# Tuning a nanobody against a MerR family regulator

The target is a MerR family transcriptional regulator from Bacteroidota, possibly just one domain of it. The site is mostly helical, extending onto a strand and loop near the N-terminus.

Target sequence: MSTTYIKITDFCGSHGIETTYVERLQDYGLISLHDREFIQHEELPRVEKIIRLNREMDINFEGIDVILNLLERIEKLDTDVQKLRNRLNLYE

Starting nanobody (VHH): QVQLQESGGGLVQAGGSLRLSCAASGSITSPYYMGWYRQAPGKQRELVAHSSIGGITIYADSVKGRFTISRDNAKNTVYLQMNSLKPEDTAVYYCNALQLVRVSETDSYWGQGTQVTVSS

Numbering is sequential along each chain, not an antibody scheme. All structures and binding effects here are computed rather than measured, so they may be mistaken. Mutations are always in the nanobody, and each candidate is built on and compared with the baseline, the best design so far.

## Candidate 1: T57D, N96R, S108R

CDR2's T57 makes a backbone hydrogen bond to target S14, while CDR3's N96 and S108 hydrogen-bond to target H41. The candidate underperforms in silico. No reliable pose emerges, perhaps because long arginines crowd the histidine.

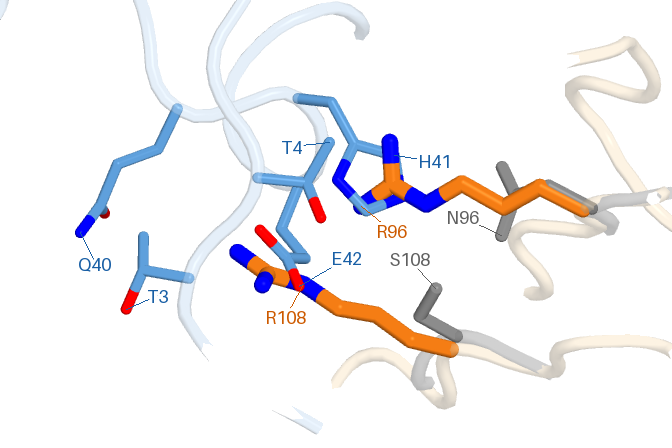
S108R and N96R overlaid on the baseline pose near target H41 and E42, with old side chains gray, new ones orange and target residues blue. In every panel, a dashed line is a polar contact in that particular model; a bond that most other predictions lack is treated as absent in the text.

## Candidate 2: N96D, S108F

The same partners of target H41 become an acid and an aromatic. The result is a predicted loss. Placement is uncertain, but either charge or bulk could upset the polar contacts.

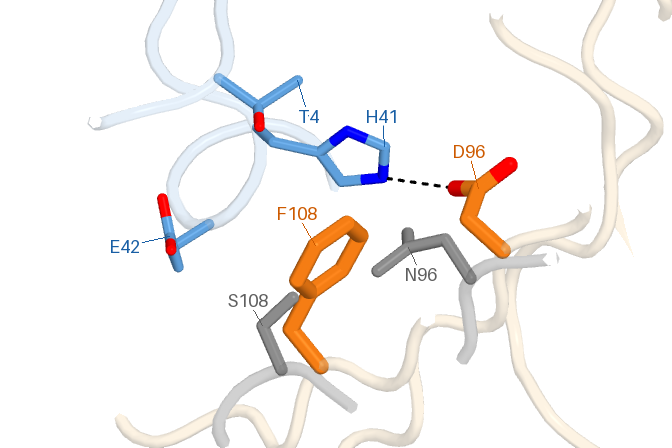
S108F and N96D near target T4, H41 and E42.

## Candidate 3: Y32R, N96Y

CDR1's Y32 rests against target P45 and hydrogen-bonds to target E48; N96 bonds to target H41. This pair ranks lower. The model cannot dock it convincingly, though arginine could in principle complement the glutamate.

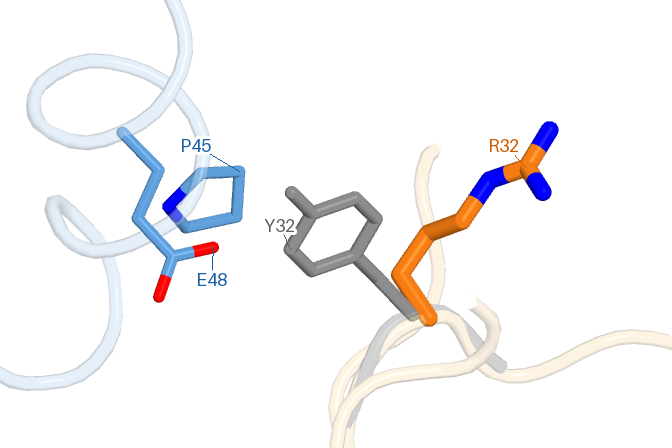
Y32R overlaid on the baseline pose, beside target P45 and E48.

## Candidate 4: L98Q, S108K

CDR3's L98 lies against target E42 and P45, and S108 bonds to target H41. The mutations are predicted to be damaging. No dependable pose results; lost hydrophobic packing or an oversized lysine may be responsible.

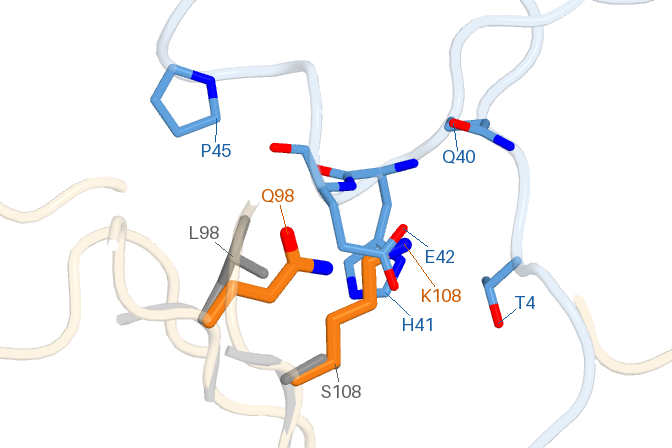
L98Q and S108K overlaid on the baseline pose, near target H41, E42 and P45.

## Candidate 5: I28S, R102G

CDR1's I28 has no lasting target contact, and CDR3's R102 leans on target E75. The candidate outperforms the baseline in silico and replaces it.

S28 stays clear and G102 only grazes target E75. However, nanobody V103 gains a backbone hydrogen bond to target K49, while Y33 and S108 pack against target P45 and E42, respectively. Glycine may let CDR3 settle better, though neither mutation is tested alone.

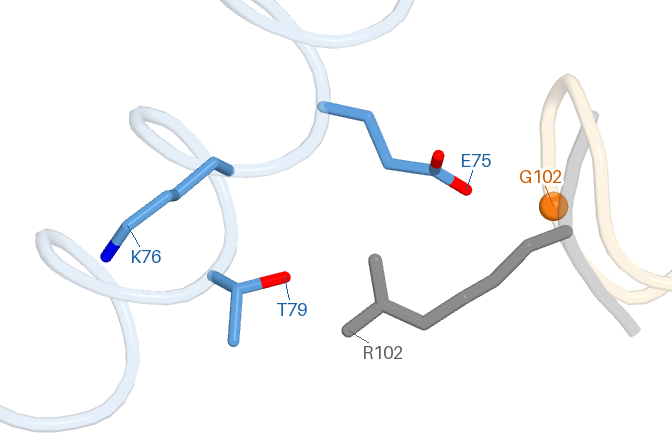
R102G near target E75, K76 and T79.

## Candidate 6: L98V, T106E

L98 now contacts target H41, E42 and P45, and CDR3's T106 hydrogen-bonds to the target's E42 backbone. A large predicted loss follows, with no trustworthy pose. Valine may be too short, and the new glutamate may repel target E42.

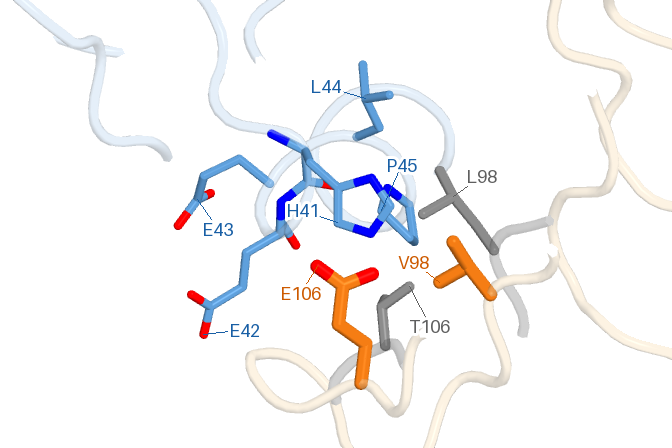
T106E and L98V beside target residues H41 to P45.

## Candidate 7: H50K, L98Y

CDR2's H50 touches target L44, and L98 covers neighbouring target H41, E42 and P45. This candidate ranks far lower and cannot be placed reliably. Possibly this patch accommodates lysine's charge or tyrosine's bulk poorly.

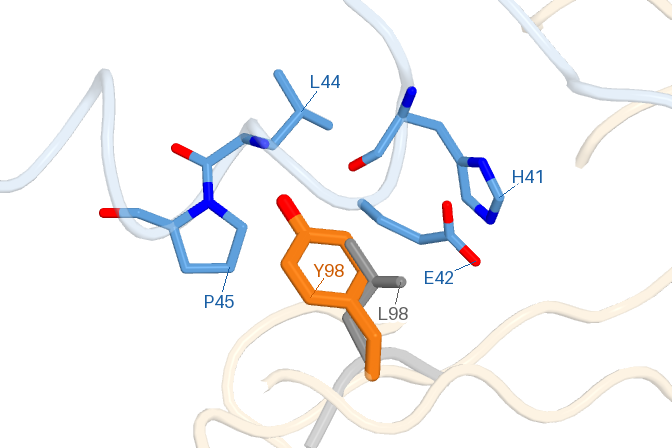
L98Y overlaid on the baseline pose, with target H41, E42, L44 and P45.

## Candidate 8: Y33D, G102Q

CDR1's Y33 sits against target P45, and G102 skims target E75. The pair is predicted to be tolerated, ranking about level, so the baseline stays.

D33 lands near the like-charged target E48, while Q102 packs against target E75. Nanobody V103 switches its backbone bond from target K49 to R46, and other contacts come and go. Gains and losses may cancel.

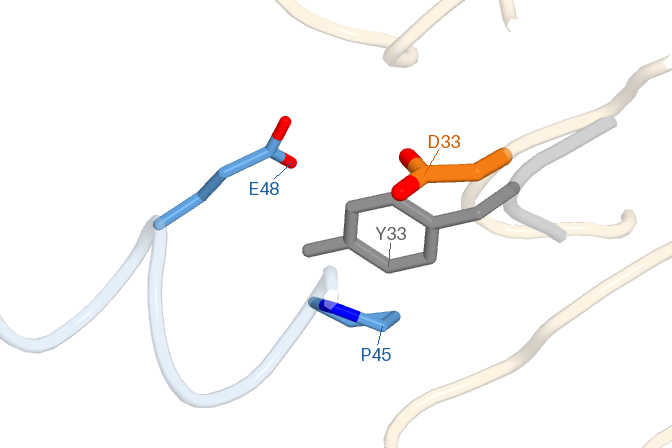
Y33D beside target P45 and E48.

## Candidate 9: Y33R, Y59R, S108W

Y33 contacts target P45, CDR2's Y59 bonds through its backbone to target S14, and S108 engages target H41 and E42. The trio is predicted to bind far more weakly. Without a credible pose, tryptophan crowding serine's small space is only a guess.

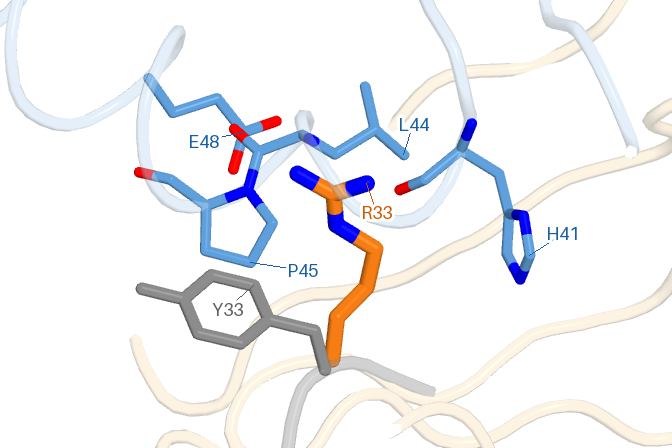
Y33R overlaid on the baseline pose, near target P45 and E48.

## Candidate 10: L100E, E105L, D107Y

In CDR3, L100 touches target P45, E105 sits near the like-charged target E75, and D107 has no stable contact. The outcome is a predicted gain, and all three carry forward.

E100 still packs against target P45 and adds a salt bridge to target K49. L105 and Y107 make no persistent contact, and T106 loses its bond to target E42. Better charge matching at positions 100 and 105 plausibly outweighs that loss.

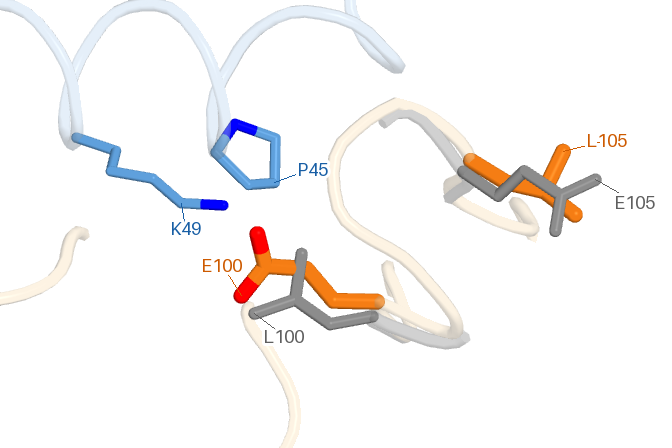
L100E and E105L, with target P45 and K49.

## Candidate 11: Y59S, N96V, V103A

Y59 bonds to target S14 and N96 to target H41. CDR3's V103 nestles against target L71, E72 and E75, with a backbone bond to the last. The candidate underperforms badly in silico.

The backbone bonds survive, but V96 merely packs against target H41, and A103 no longer reaches target E72. Contacts also shift in CDR1 and CDR2. The missing hydrogen bond and reduced packing may both contribute.

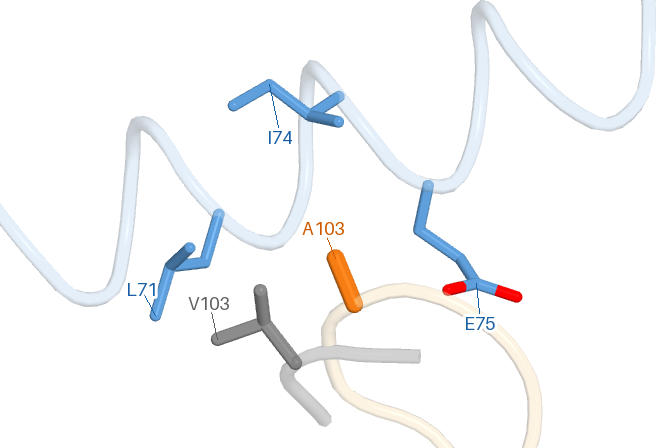
V103A near target L71, I74 and E75, with the old binder overlaid on the new pose.

## Candidate 12: I53T, Y59R, T106N

CDR2's I53 and Y59 make backbone bonds to target E48 and S14, respectively, while T106 brushes target E42 and P45. The set ranks lower.

R59 keeps its bond, and N106 bonds to the target's E42 backbone and packs against P45. T53 loses contact, which may cost more than N106 supplies.

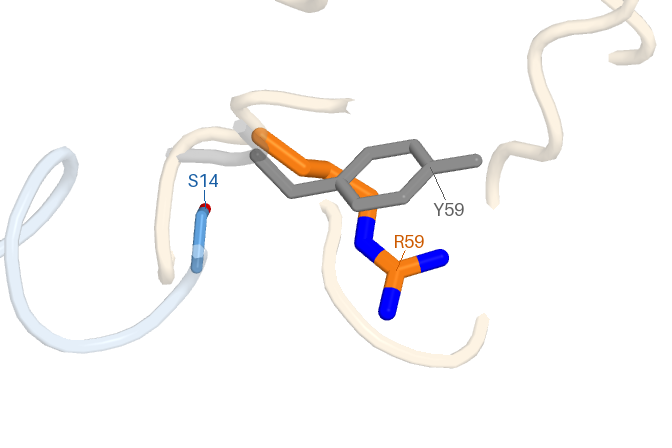
Y59R beside target S14.

## Candidate 13: Y33R, I56Y, L98F

Y33 touches target P45, CDR2's I56 touches target H15, and L98 spans target H41, E42, L44 and P45. Weaker binding is predicted.

R33 gains a salt bridge to target E48, and Y56 retains its contact. However, F98 misses target E42, E100 loses its packing and salt bridge, and S108 loses its bond to target H41. The larger ring may displace CDR3.

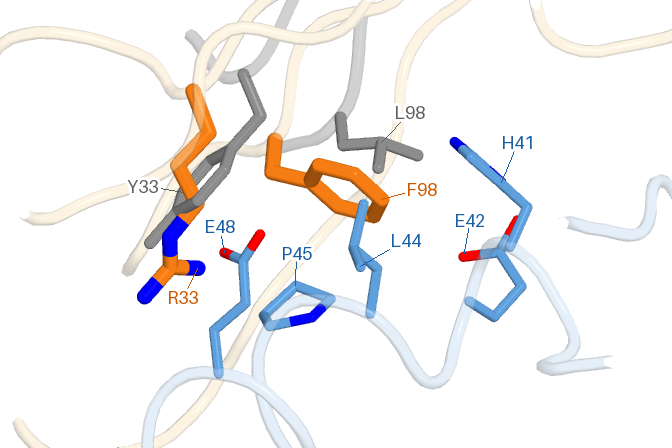
L98F and Y33R near target H41, L44, P45 and E48.

## Candidate 14: S30R, S104M, L105D

CDR1's S30 and CDR3's L105 lack steady contacts, while S104 only just reaches target E72. The ranking is essentially unchanged, and the baseline stands.

R30 stays clear, M104 packs against target R46, L68 and L71, and D105 puts an acid back near target E75. Repulsion may offset the added packing.

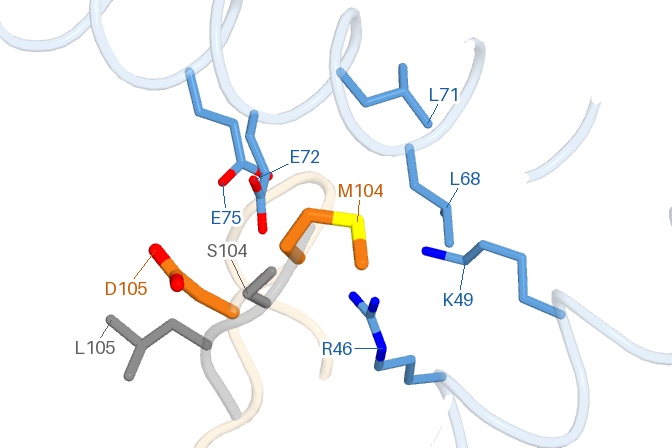
S104M and L105D near target R46, L68, L71 and E75.

## Candidate 15: S30I, S104N

Again, S30 is off the interface and S104 grazes target E72. This pair is predicted to be advantageous and becomes the baseline.

I30 makes no regular contact, but N104 hydrogen-bonds to target R46 and E72. An amide can both accept and donate hydrogen bonds, making it the likelier contributor between these oppositely charged residues.

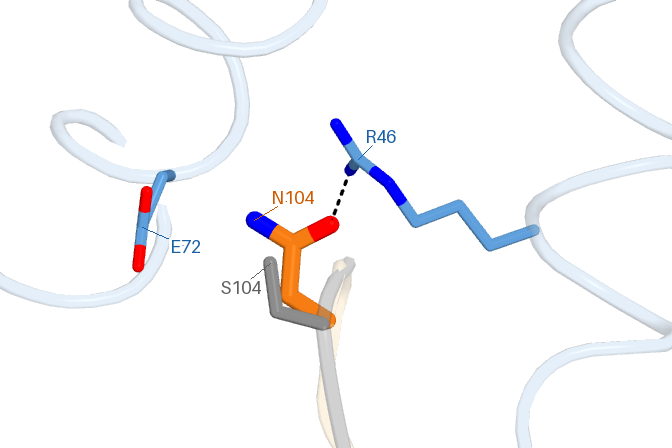
S104N with target R46 and E72.

## Candidate 16: E100W, S108I

E100 rests on target P45, while S108 bonds to target H41 and packs against both it and E42. The mutations are predicted to be severely damaging. No pose is convincing, perhaps because bulky hydrophobic groups replace polar ones, including serine's bonding hydroxyl.

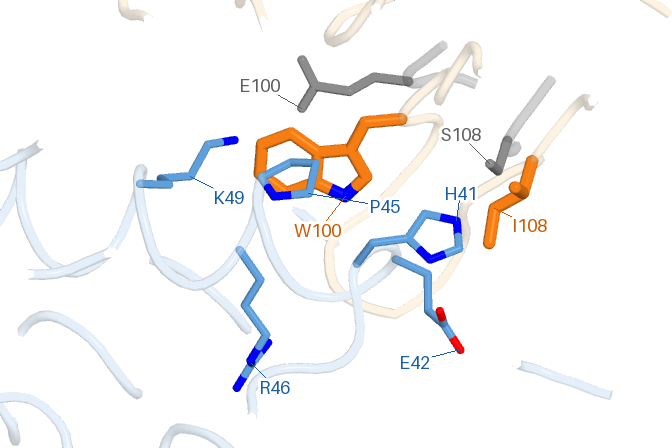
S108I and E100W near target H41, E42, P45 and K49.

## Candidate 17: L98F, G102L

L98 contacts target H41, L44 and P45, and G102 hardly meets target E75. The candidate ranks much lower.

F98 adds contact with target E42, and L102 packs against target E75. Meanwhile nanobody Y33, E100 and V103 lose packing on target L44, P45 and E72, respectively. The added bulk may unseat neighbours.

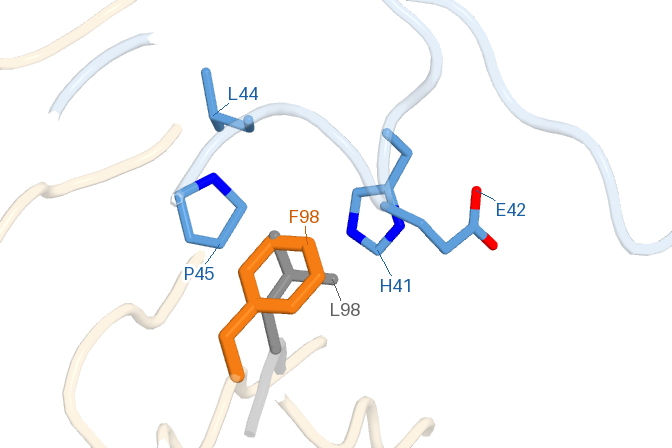
L98F against target H41, E42, L44 and P45.

## What the target wants

Candidate 15 is the overall best, carrying I28S, S30I, L100E, R102G, S104N, E105L and D107Y. It ranks far higher than the start, with a moderately confident predicted interface.

Final nanobody: QVQLQESGGGLVQAGGSLRLSCAASGSSTIPYYMGWYRQAPGKQRELVAHSSIGGITIYADSVKGRFTISRDNAKNTVYLQMNSLKPEDTAVYYCNALQEVGVNLTYSYWGQGTQVTVSS

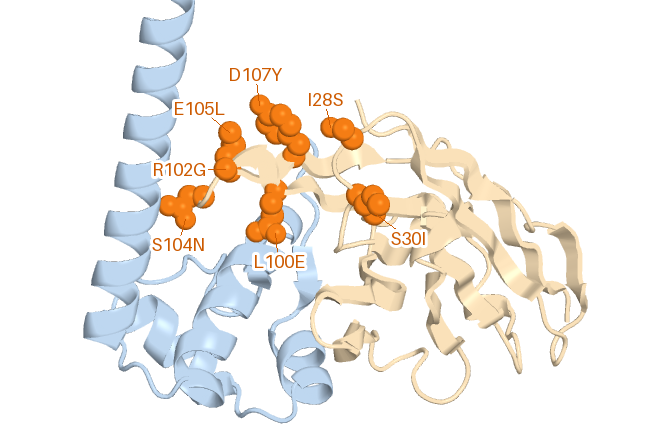
The final complex, with the target pale blue, the nanobody pale orange and mutated side chains as orange spheres.

The predictions favor small polar side chains, N96 and S108, hydrogen-bonding to target H41, with L98 covering target H41, L44 and P45. Every candidate altering any of these three ranks lower, although always with other mutations present.

Elsewhere in CDR3, they favor V103 against target L71, E72 and E75, an amide at 104 bridging target R46 and E72, and glycine at 102, where glutamine also appears tolerable. Glutamate at 100 suits the vicinity of target K49, though its salt bridge is absent from the final model.

Outside CDR3, nanobody Y33 and S52 bond to target E48, hydrophobic I56 and I58 rest on the target helix around H15, and framework aromatics Y37 and W110 cover target T4 and H41.

The predictions argue against bulk or charge at 96 and 108, replacing leucine at 98, and probably an acid at 105 near target E75. New contacts seem to help little when they disturb existing ones.